Biochemist: Which surface of the target, a DUF3572 domain-containing protein from Alphaproteobacteria, does this antibody Fv cover?

The target sequence is MREQGRARDNGPCMVRPDPAPDPETLALMALAYIAGDSDLLERFLALSGLDLEGLKARAQDPNLLGAILDFLLAHEPDLMAFASHSQVLPESIAAARRKLPGAAIID

The starting antibody is VH: EVQLVESGGGLVKPGGSLKLSCAASGFTISKYFMSWVRQTPEKRLEWVAMILPHIDITYYPDSVKGRFTISRDNAKNTLYLQMSSLRSEDTAMYYCARLEYNLPPLYWGQGTLVTVSA VL: DIQMTQSPASQSASLGESVTITCLASQTVLTALAWYQQKPGKSPQLLIYAASKLQDGVPSRFSGSGSGTKFSFKISSLQAEDFVSYYCQQSLSPYTTFGGGTKLEIK

Predicted starting complex, target first:
Amino acid sequence: MREQGRARDNGPCMVRPDPAPDPETLALMALAYIAGDSDLLERFLALSGLDLEGLKARAQDPNLLGAILDFLLAHEPDLMAFASHSQVLPESIAAARRKLPGAAIID
Amino acid sequence: EVQLVESGGGLVKPGGSLKLSCAASGFTISKYFMSWVRQTPEKRLEWVAMILPHIDITYYPDSVKGRFTISRDNAKNTLYLQMSSLRSEDTAMYYCARLEYNLPPLYWGQGTLVTVSA
Amino acid sequence: DIQMTQSPASQSASLGESVTITCLASQTVLTALAWYQQKPGKSPQLLIYAASKLQDGVPSRFSGSGSGTKFSFKISSLQAEDFVSYYCQQSLSPYTTFGGGTKLEIK
């Protein structure tokens, strides 16, 4: 056990979280995830005001990559689904957003 | 049955152009990530193009960016690779592959040979 | 780009032995790592996906392990048909990359 982690009640957590991918990589993962689900894609386009050509033209723009993470962070079910599917922590997604352009600053 | 059949390879001189085709059957090409992967004479595998499902967002490594264009014709269920400004280092067997998000390609075609030589 | 360093480039072994091949990623790919076998004159064939999951129909003597940046692929009890080439591939984002390959030769 070393670890049995006393996961049950009181044991300290011995699991060291895996490092998250860098912010641009994580945002590209999110874009690919959204593109693979036509309902998510339609909602993103509707909320962002972009058409498909606008999205295609900006697909590697760090400002758009930040907006993609904002879209997921704004709706918890989508955020949790992406995080679970991609095996990343939701807080890693929030941290990545703060490192891309256009992030809101919270005091 | 999923099948991918590449064609359009051949001998071309440096600076030339060539368009490869990949006929897909057993699935709808617009619903999947599609890719071109090449294998050099030294047996190295190198991804050269990716196109996302449902939209024409494309990605390329720096080695071919600006020279290669991946596209698809959904009516013909066919994937393309337009290659221009070809160089001797582009000589390879070119494979078409189908992927899903965050998963490796399971389905590959048999390949089509491109030889770039003076 | 995420670079994959695969070692060794070639290895000799005898029937019935075990071999291990390693891939190192230049940054984390989580578990988005695959292993392929390639027989002469054929396209690559998927053996392992998600670092450790066996593709359907692949014999259990093949196994994979690892996460993050270091991955191992093992063949136990080598059979005559196993003396071919093997490749790793990361597919974390649309910018996918392959290891340099390992040629396995019979002693």
């Amino acid at each position: 056990m070393r670890e049995q982690g006393r996961a049950r009640d009181n044991g300290p957590c011995m699991v060291r979280p895996d490092p998250a991918p860098d912010p641009e990589t994580l945002a590209l993962m999110a874009l690919a995830y959204i593109a693979g689900d036509s309902d998510l894609l339609e909602r993103f386009l509707a909320l962002s005001g972009l058409d498909l050509e606008g999205l295609k033209a900006r697909a590697q723009d760090p400002n758009l990559l930040g907006a993609i993470l904002d879209f997921l962070l704004a709706h918890e079910p989508d955020l949790m689904a992406f995080a679970s599917h991609s095996q990343v922590l939701p807080e890693s997604i929030a941290a990545a957003r703060r490192k891309l352009p256009g992030a809101a600053i919270i005091d | 049955e999923v099948q991918l059949v590449e064609s359009g390879g051949g001998l071309v001189k440096p600076g030339g152009s060539l368009k490869l085709s990949c006929a897909a059957s057993g699935f709808t090409i617009s619903k999947y990530f599609m890719s071109w992967v090449r294998q050099t004479p030294e047996k190295r595998l190198e991804w050269v193009a990716m196109i996302l499902p449902h939209i024409d967002i494309t990605y390329y490594p720096d080695s071919v960016k600006g020279r290669f264009t991946i596209s698809r014709d959904n009516a013909k269920n066919t994937l393309y690779l337009q290659m221009s400004s070809l160089r001797s280092e582009d000589t390879a067997m070119y494979y078409c592959a189908r992927l899903e998000y965050n998963l490796p390609p399971l389905y590959w075609g048999q390949g089509t040979l491109v030889t770039v030589s003076a | 780009d995420i670079q994959m360093t695969q070692s060794p480039a070639s290895q000799s072994a005898s029937l019935g032995e075990s071999v291990t091949i390693t891939c190192l990623a230049s940054q984390t790919v989580l578990t988005a790592l695959a292993w392929y076998q390639q027989k002469p004159g054929k396209s690559p064939q998927l053996l392992i996906y998600a670092a450790s999951k066996l593709q359907d129909g692949v014999p259990s003597r093949f196994s994979g392990s690892g996460s993050g940046t270091k991955f191992s692929f093992k063949i136990s009890s080598l059979q005559a048909e196993d003396f071919v080439s093997y490749y790793c591939q990361q597919s974390l984002s649309p910018y996918t990359t392959f290891g340099g390959g390992t040629k396995l030769e019979i002693k």

Structural biologist: A largely hydrophobic helical face and its neighboring loops. Nothing here is measured: the structures and outcomes all come from a prediction model. HC and LC mark the antibody's heavy and light chain residues, numbered sequentially along each chain.

Biochemist: What happens with HC histidine 54 to alanine plus HC tyrosine 59 to lysine?

Structural biologist: The histidine rests on target Gly36, the tyrosine on target Leu28 and Gln60. By the model, this mutant is far less likely to bind than the start. No reliable pose emerges. Losing either ring could cost packing, but their effects can't be separated.

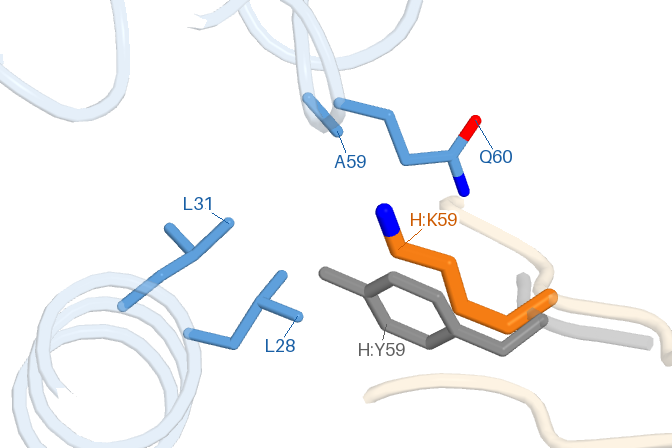
HC tyrosine 59 to lysine, overlaid on the earlier pose, with the old side chain gray, the new one orange, and target Leu28, Leu31, Ala59 and Gln60 blue. Here and below, any dashes link polar atoms that lie close in one sampled model; the text follows the consensus of the predictions, so the two can differ.

Biochemist: And HC isoleucine 55 to valine with HC isoleucine 57 to glutamate?

Structural biologist: HC Ile55 meets target Ala35, Leu41 and Leu52, while HC Ile57 sits among target Leu31, Leu55, Lys56 and Ala59. Predicted binding becomes much less likely, and the model cannot place the antibody with confidence. A charge among those leucines is plausibly costly, though neither replacement is isolated.

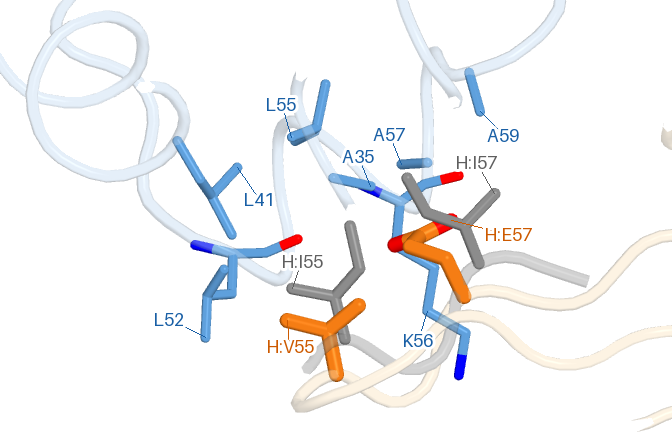
HC isoleucine 55 to valine and isoleucine 57 to glutamate, overlaid on the earlier pose near target Leu41, Leu52, Leu55 and Lys56.

Biochemist: What about LC threonine 28 to leucine?

Structural biologist: That CDR-L1 threonine touches target Pro21. The modelled chance of binding hardly moves, so the start remains the running best. Leucine lies against target Pro19 and Ala20 instead, apparently an even trade.

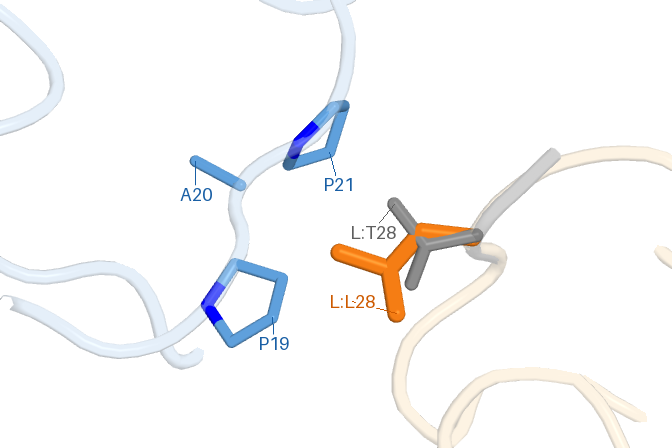
LC threonine 28 to leucine beside target Pro19, Ala20 and Pro21.

Biochemist: How does HC tyrosine 101 to asparagine fare with LC leucine 92 to isoleucine?

Structural biologist: The CDR-H3 tyrosine hydrogen-bonds to the target's Ser86 and Met29 backbone, and contacts its Ala32, Tyr33 and His85. The CDR-L3 leucine covers target Pro21, Thr25 and Met29. The model finds this mutant more likely to bind, and it becomes the running best. Isoleucine keeps the same partners, while asparagine only grazes target Gly36. The contacts don't explain the gain.

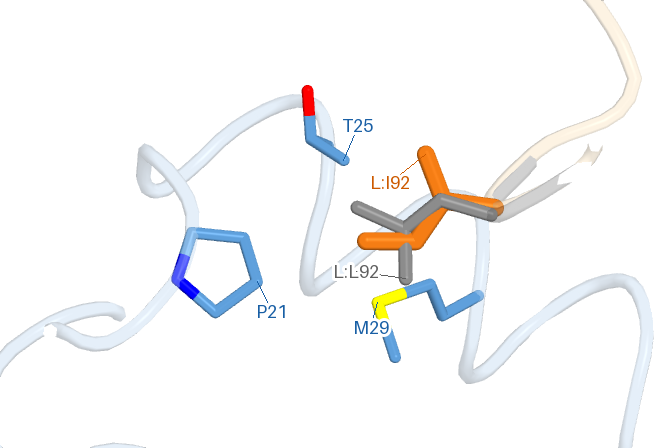
LC leucine 92 to isoleucine against target Pro21, Thr25 and Met29.

Biochemist: From there, HC asparagine 102 to serine and LC isoleucine 92 to phenylalanine?

Structural biologist: HC Asn102 just reaches target His85, and LC Ile92 lies on the patch I just described. Binding is far less likely in the prediction. The antibody adopts a different pose, with serine brushing target Met29 and phenylalanine on target Pro21 and Asp22. The ring may be too bulky for the original fit, although the serine could also contribute.

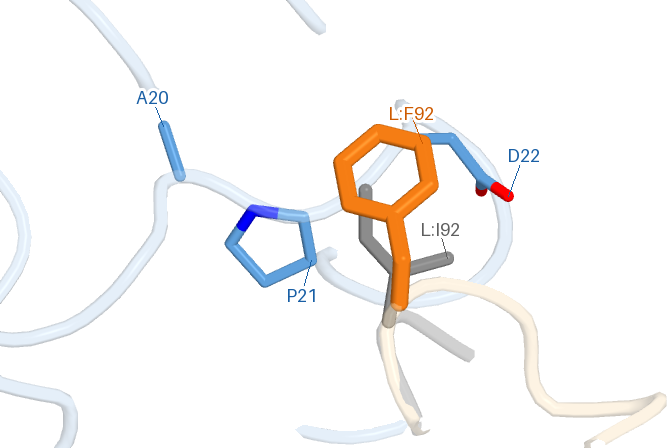
LC isoleucine 92 to phenylalanine near target Ala20, Pro21 and Asp22, with the old binder overlaid on the new pose.

Biochemist: What of HC isoleucine 57 to leucine with HC tyrosine 59 to phenylalanine?

Structural biologist: The isoleucine contacts target Leu31, Leu55, Lys56 and Ala59, and the tyrosine target Leu28 and Gln60. This mutant is about as likely to bind, by the model, and isn't kept. Leucine loses target Leu55, while phenylalanine holds both partners. Nearby, HC Ile55 gains target Leu41 and HC Asp56 leaves target Lys56. The tyrosine's hydroxyl seems dispensable.

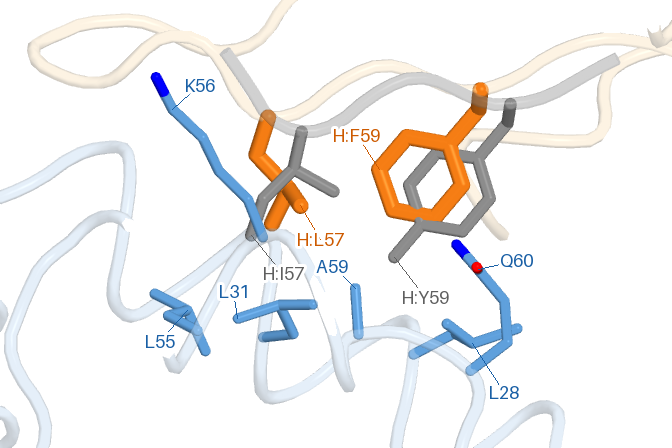
HC isoleucine 57 to leucine and tyrosine 59 to phenylalanine among target Leu28, Leu31, Leu55 and Gln60.

Biochemist: And HC histidine 54 to asparagine?

Structural biologist: In the running best, this CDR-H2 histidine leans on target Ser38. The replacement makes predicted binding more likely and is carried forward. Asparagine hydrogen-bonds to the backbone of target Ala35, and HC Ile55 picks up target Leu55. The compact amide probably suits the exposed backbone near the helix's end.

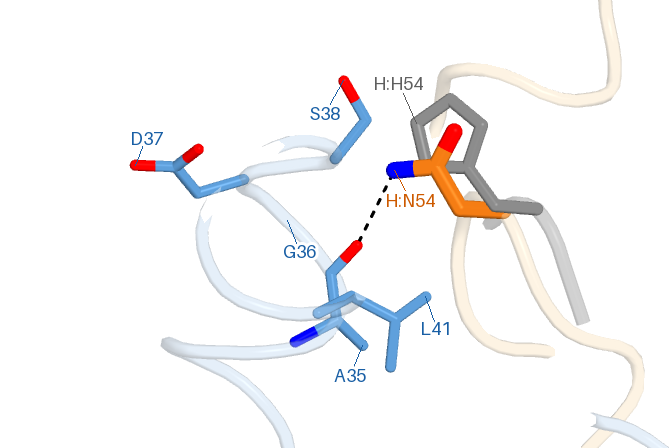
HC histidine 54 to asparagine beside target Ala35, Gly36 and Ser38.

Biochemist: What comes of HC phenylalanine 33 to arginine plus LC leucine 30 to isoleucine?

Structural biologist: The CDR-H1 phenylalanine covers target Ala32, and the leucine target Pro21. The computed likelihood of binding falls sharply. Arginine scarcely reaches that alanine, while isoleucine stays on the proline. LC Ser67 and Gly68 lose hydrogen bonds to target Asp18, though LC Gln27 gains one to target Asp22 and HC Leu52 meets target Ala32. Charge over a nonpolar spot may hurt, but so might the altered branching.

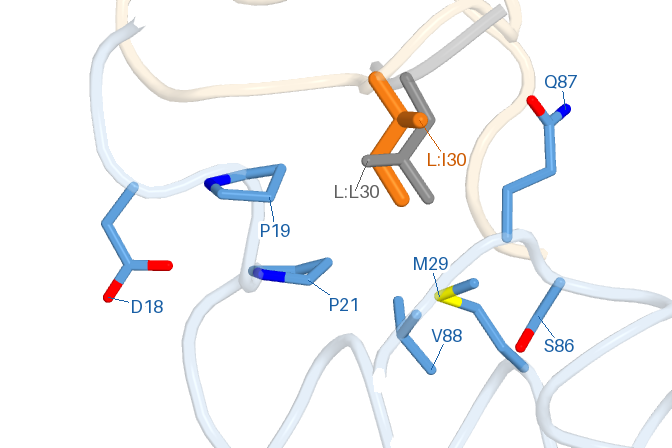
LC leucine 30 to isoleucine near target Asp18, Pro21 and Val88.

Biochemist: And LC leucine 30 to asparagine alone?

Structural biologist: Again the leucine starts on target Pro21. The model makes this mutant much less likely to bind. Asparagine only skims target Pro19, Pro21, Ser86, Gln87 and Val88, and HC Pro53 comes off target Ala35. The side chains are similar in size, which suggests that hydrophobic character matters here.

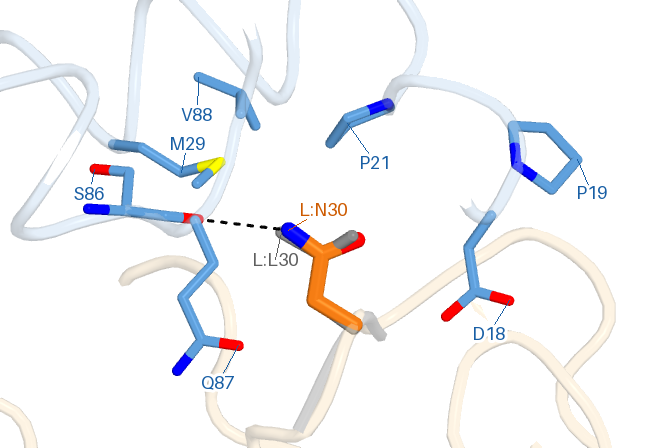
LC leucine 30 to asparagine among target Pro19, Pro21, Ser86, Gln87 and Val88.

Biochemist: How about HC isoleucine 55 to lysine with LC leucine 30 to glutamine?

Structural biologist: The isoleucine now nestles against target Leu52 and Leu55, the leucine against target Pro21. Binding is predicted to be far less likely, with no trustworthy pose to inspect. Both replacements bring polar groups to nonpolar patches, so either could be responsible.

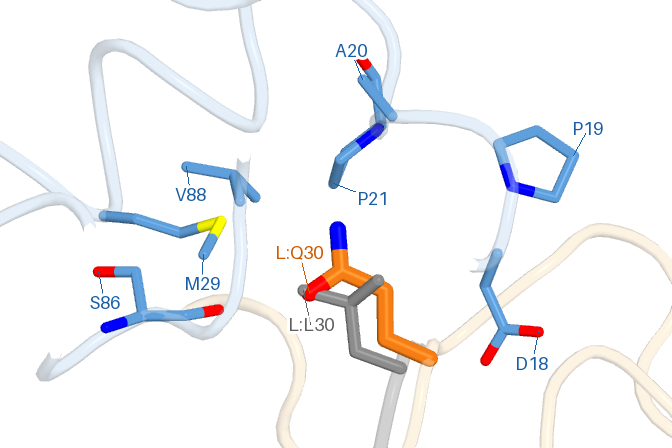
LC leucine 30 to glutamine, overlaid on the earlier pose near target Pro19, Pro21 and Val88.

Biochemist: What does HC leucine 52 to isoleucine do?

Structural biologist: That leucine sits on target Ala35. By the model, the mutant is less likely to bind. Isoleucine keeps the contact, but hydrogen bonds disappear between LC Thr31 and target Gln87, and between the LC Gly68 backbone and target Asp18. Perhaps branching nearer the backbone shifts how the antibody sits.

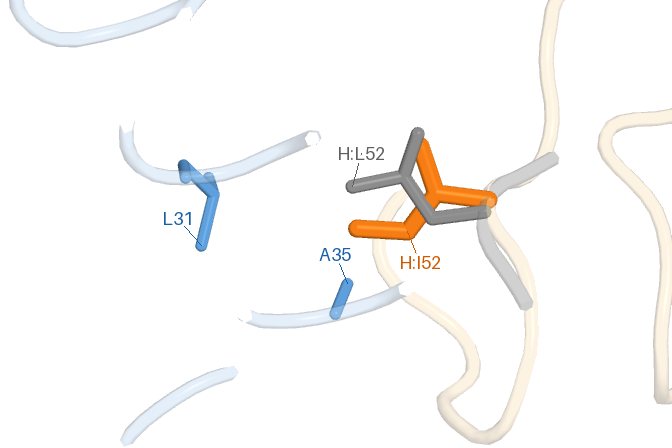
HC leucine 52 to isoleucine beside target Leu31 and Ala35.

Biochemist: And HC proline 53 to alanine with LC leucine 30 to methionine?

Structural biologist: They touch target Ala35 and Pro21, respectively. The predicted chance of binding is essentially unchanged, and the running best stands. Alanine lightly brushes target Ala35 and Gly36, HC Asn54 gains target Ser38, and methionine spans target Pro21, Gln87 and Val88. A flexible hydrophobic side chain appears able to stand in for leucine.

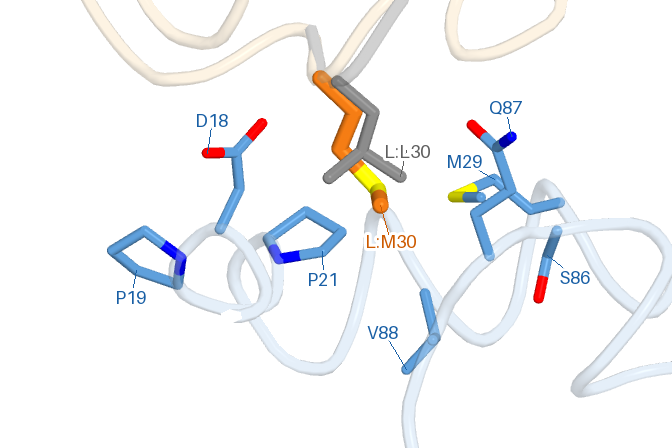
LC leucine 30 to methionine near target Pro21, Gln87 and Val88.

Biochemist: What about HC leucine 52 to valine?

Structural biologist: The leucine's partner is still target Ala35. Binding comes out less likely in the model. Valine retains that partner, but HC Pro53 loses it, and target Gln60 hydrogen-bonds to the HC Thr58 backbone instead of LC Tyr95. Valine and isoleucine both branch at the beta carbon, a shape this position seems to disfavor.

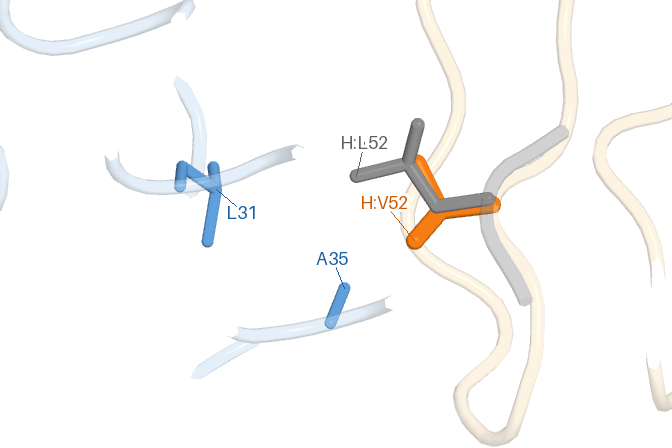
HC leucine 52 to valine beside target Leu31 and Ala35.

Biochemist: And HC proline 53 to serine plus LC proline 94 to asparagine?

Structural biologist: The first rests on target Ala35, and the second has glancing contact with target Leu28. Modelled binding is much less likely, and the pose is uncertain. Removing both prolines may loosen their loops, but no contacts are available to confirm that.

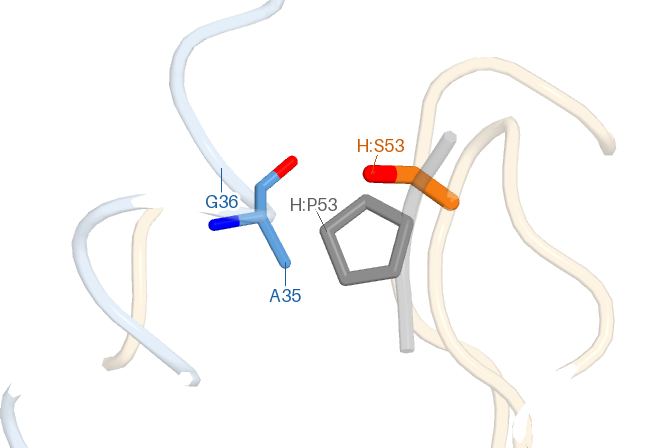
HC proline 53 to serine, overlaid on the earlier pose near target Ala35 and Gly36.

Biochemist: What happens with HC isoleucine 55 to valine and LC serine 93 to threonine?

Structural biologist: The isoleucine contacts target Leu52 and Leu55, while the serine hardly reaches target Leu28. This mutant is more likely to bind, by the model, and both replacements stay. Valine keeps only target Leu52, and threonine settles against target Thr25 and Leu28. LC Pro94 gains target Ala32, while HC Pro53 loses target Ala35. Threonine's extra methyl may improve packing, though the credit can't be divided. Valine's acceptance here hints that glutamate was the problem in its earlier pairing.

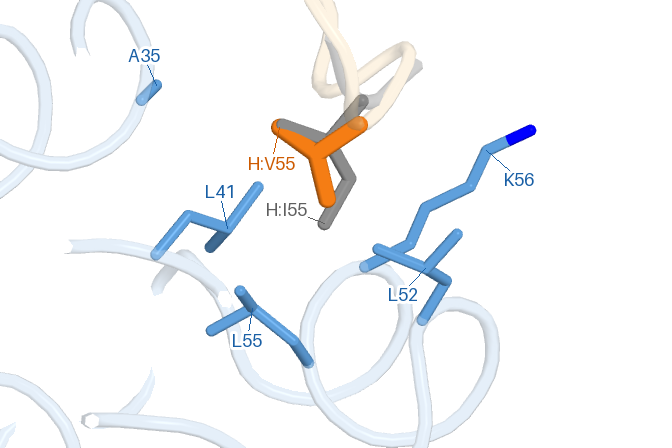
HC isoleucine 55 to valine near target Ala35, Leu41, Leu52 and Leu55.

Biochemist: Which design is best overall?

Structural biologist: That one, predicted to be far more likely to bind than the start. It carries HC Asn54, Val55 and Asn101, with LC Ile92 and Thr93.

Its sequence is VH: EVQLVESGGGLVKPGGSLKLSCAASGFTISKYFMSWVRQTPEKRLEWVAMILPNVDITYYPDSVKGRFTISRDNAKNTLYLQMSSLRSEDTAMYYCARLENNLPPLYWGQGTLVTVSA VL: DIQMTQSPASQSASLGESVTITCLASQTVLTALAWYQQKPGKSPQLLIYAASKLQDGVPSRFSGSGSGTKFSFKISSLQAEDFVSYYCQQSITPYTTFGGGTKLEIK

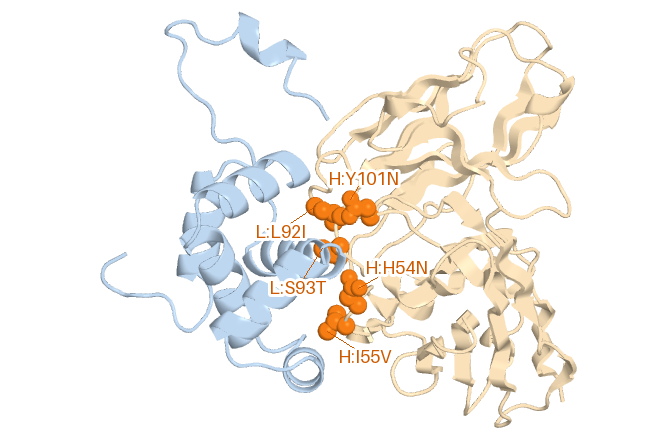
The final complex, with the target pale blue, the antibody pale orange, and side chains that differ from the start as orange spheres.

Biochemist: So what does this target want from a binder?

Structural biologist: The predictions favor nonpolar cover for its helices: HC Phe33 on target Ala32, leucine at HC 52 on target Ala35, aliphatic side chains at HC 55 and 57 against the target's leucines, and an aromatic ring at HC 59. Around target Pro21, they favor leucine or methionine at LC 30 and an aliphatic residue at LC 92, with LC Thr93 alongside. Hydrogen bonds complete the fit, from HC Asn54 to the target's Ala35 backbone, LC Thr31 to target Gln87, and LC Tyr95 to target Gln60.

Single replacements argue against a polar amide at LC 30 and beta branching at HC 52. Paired ones warn, less certainly, against charge at HC 33, 55, 57 or 59, a bulky ring at LC 92, and removing HC Pro53 and LC Pro94 together.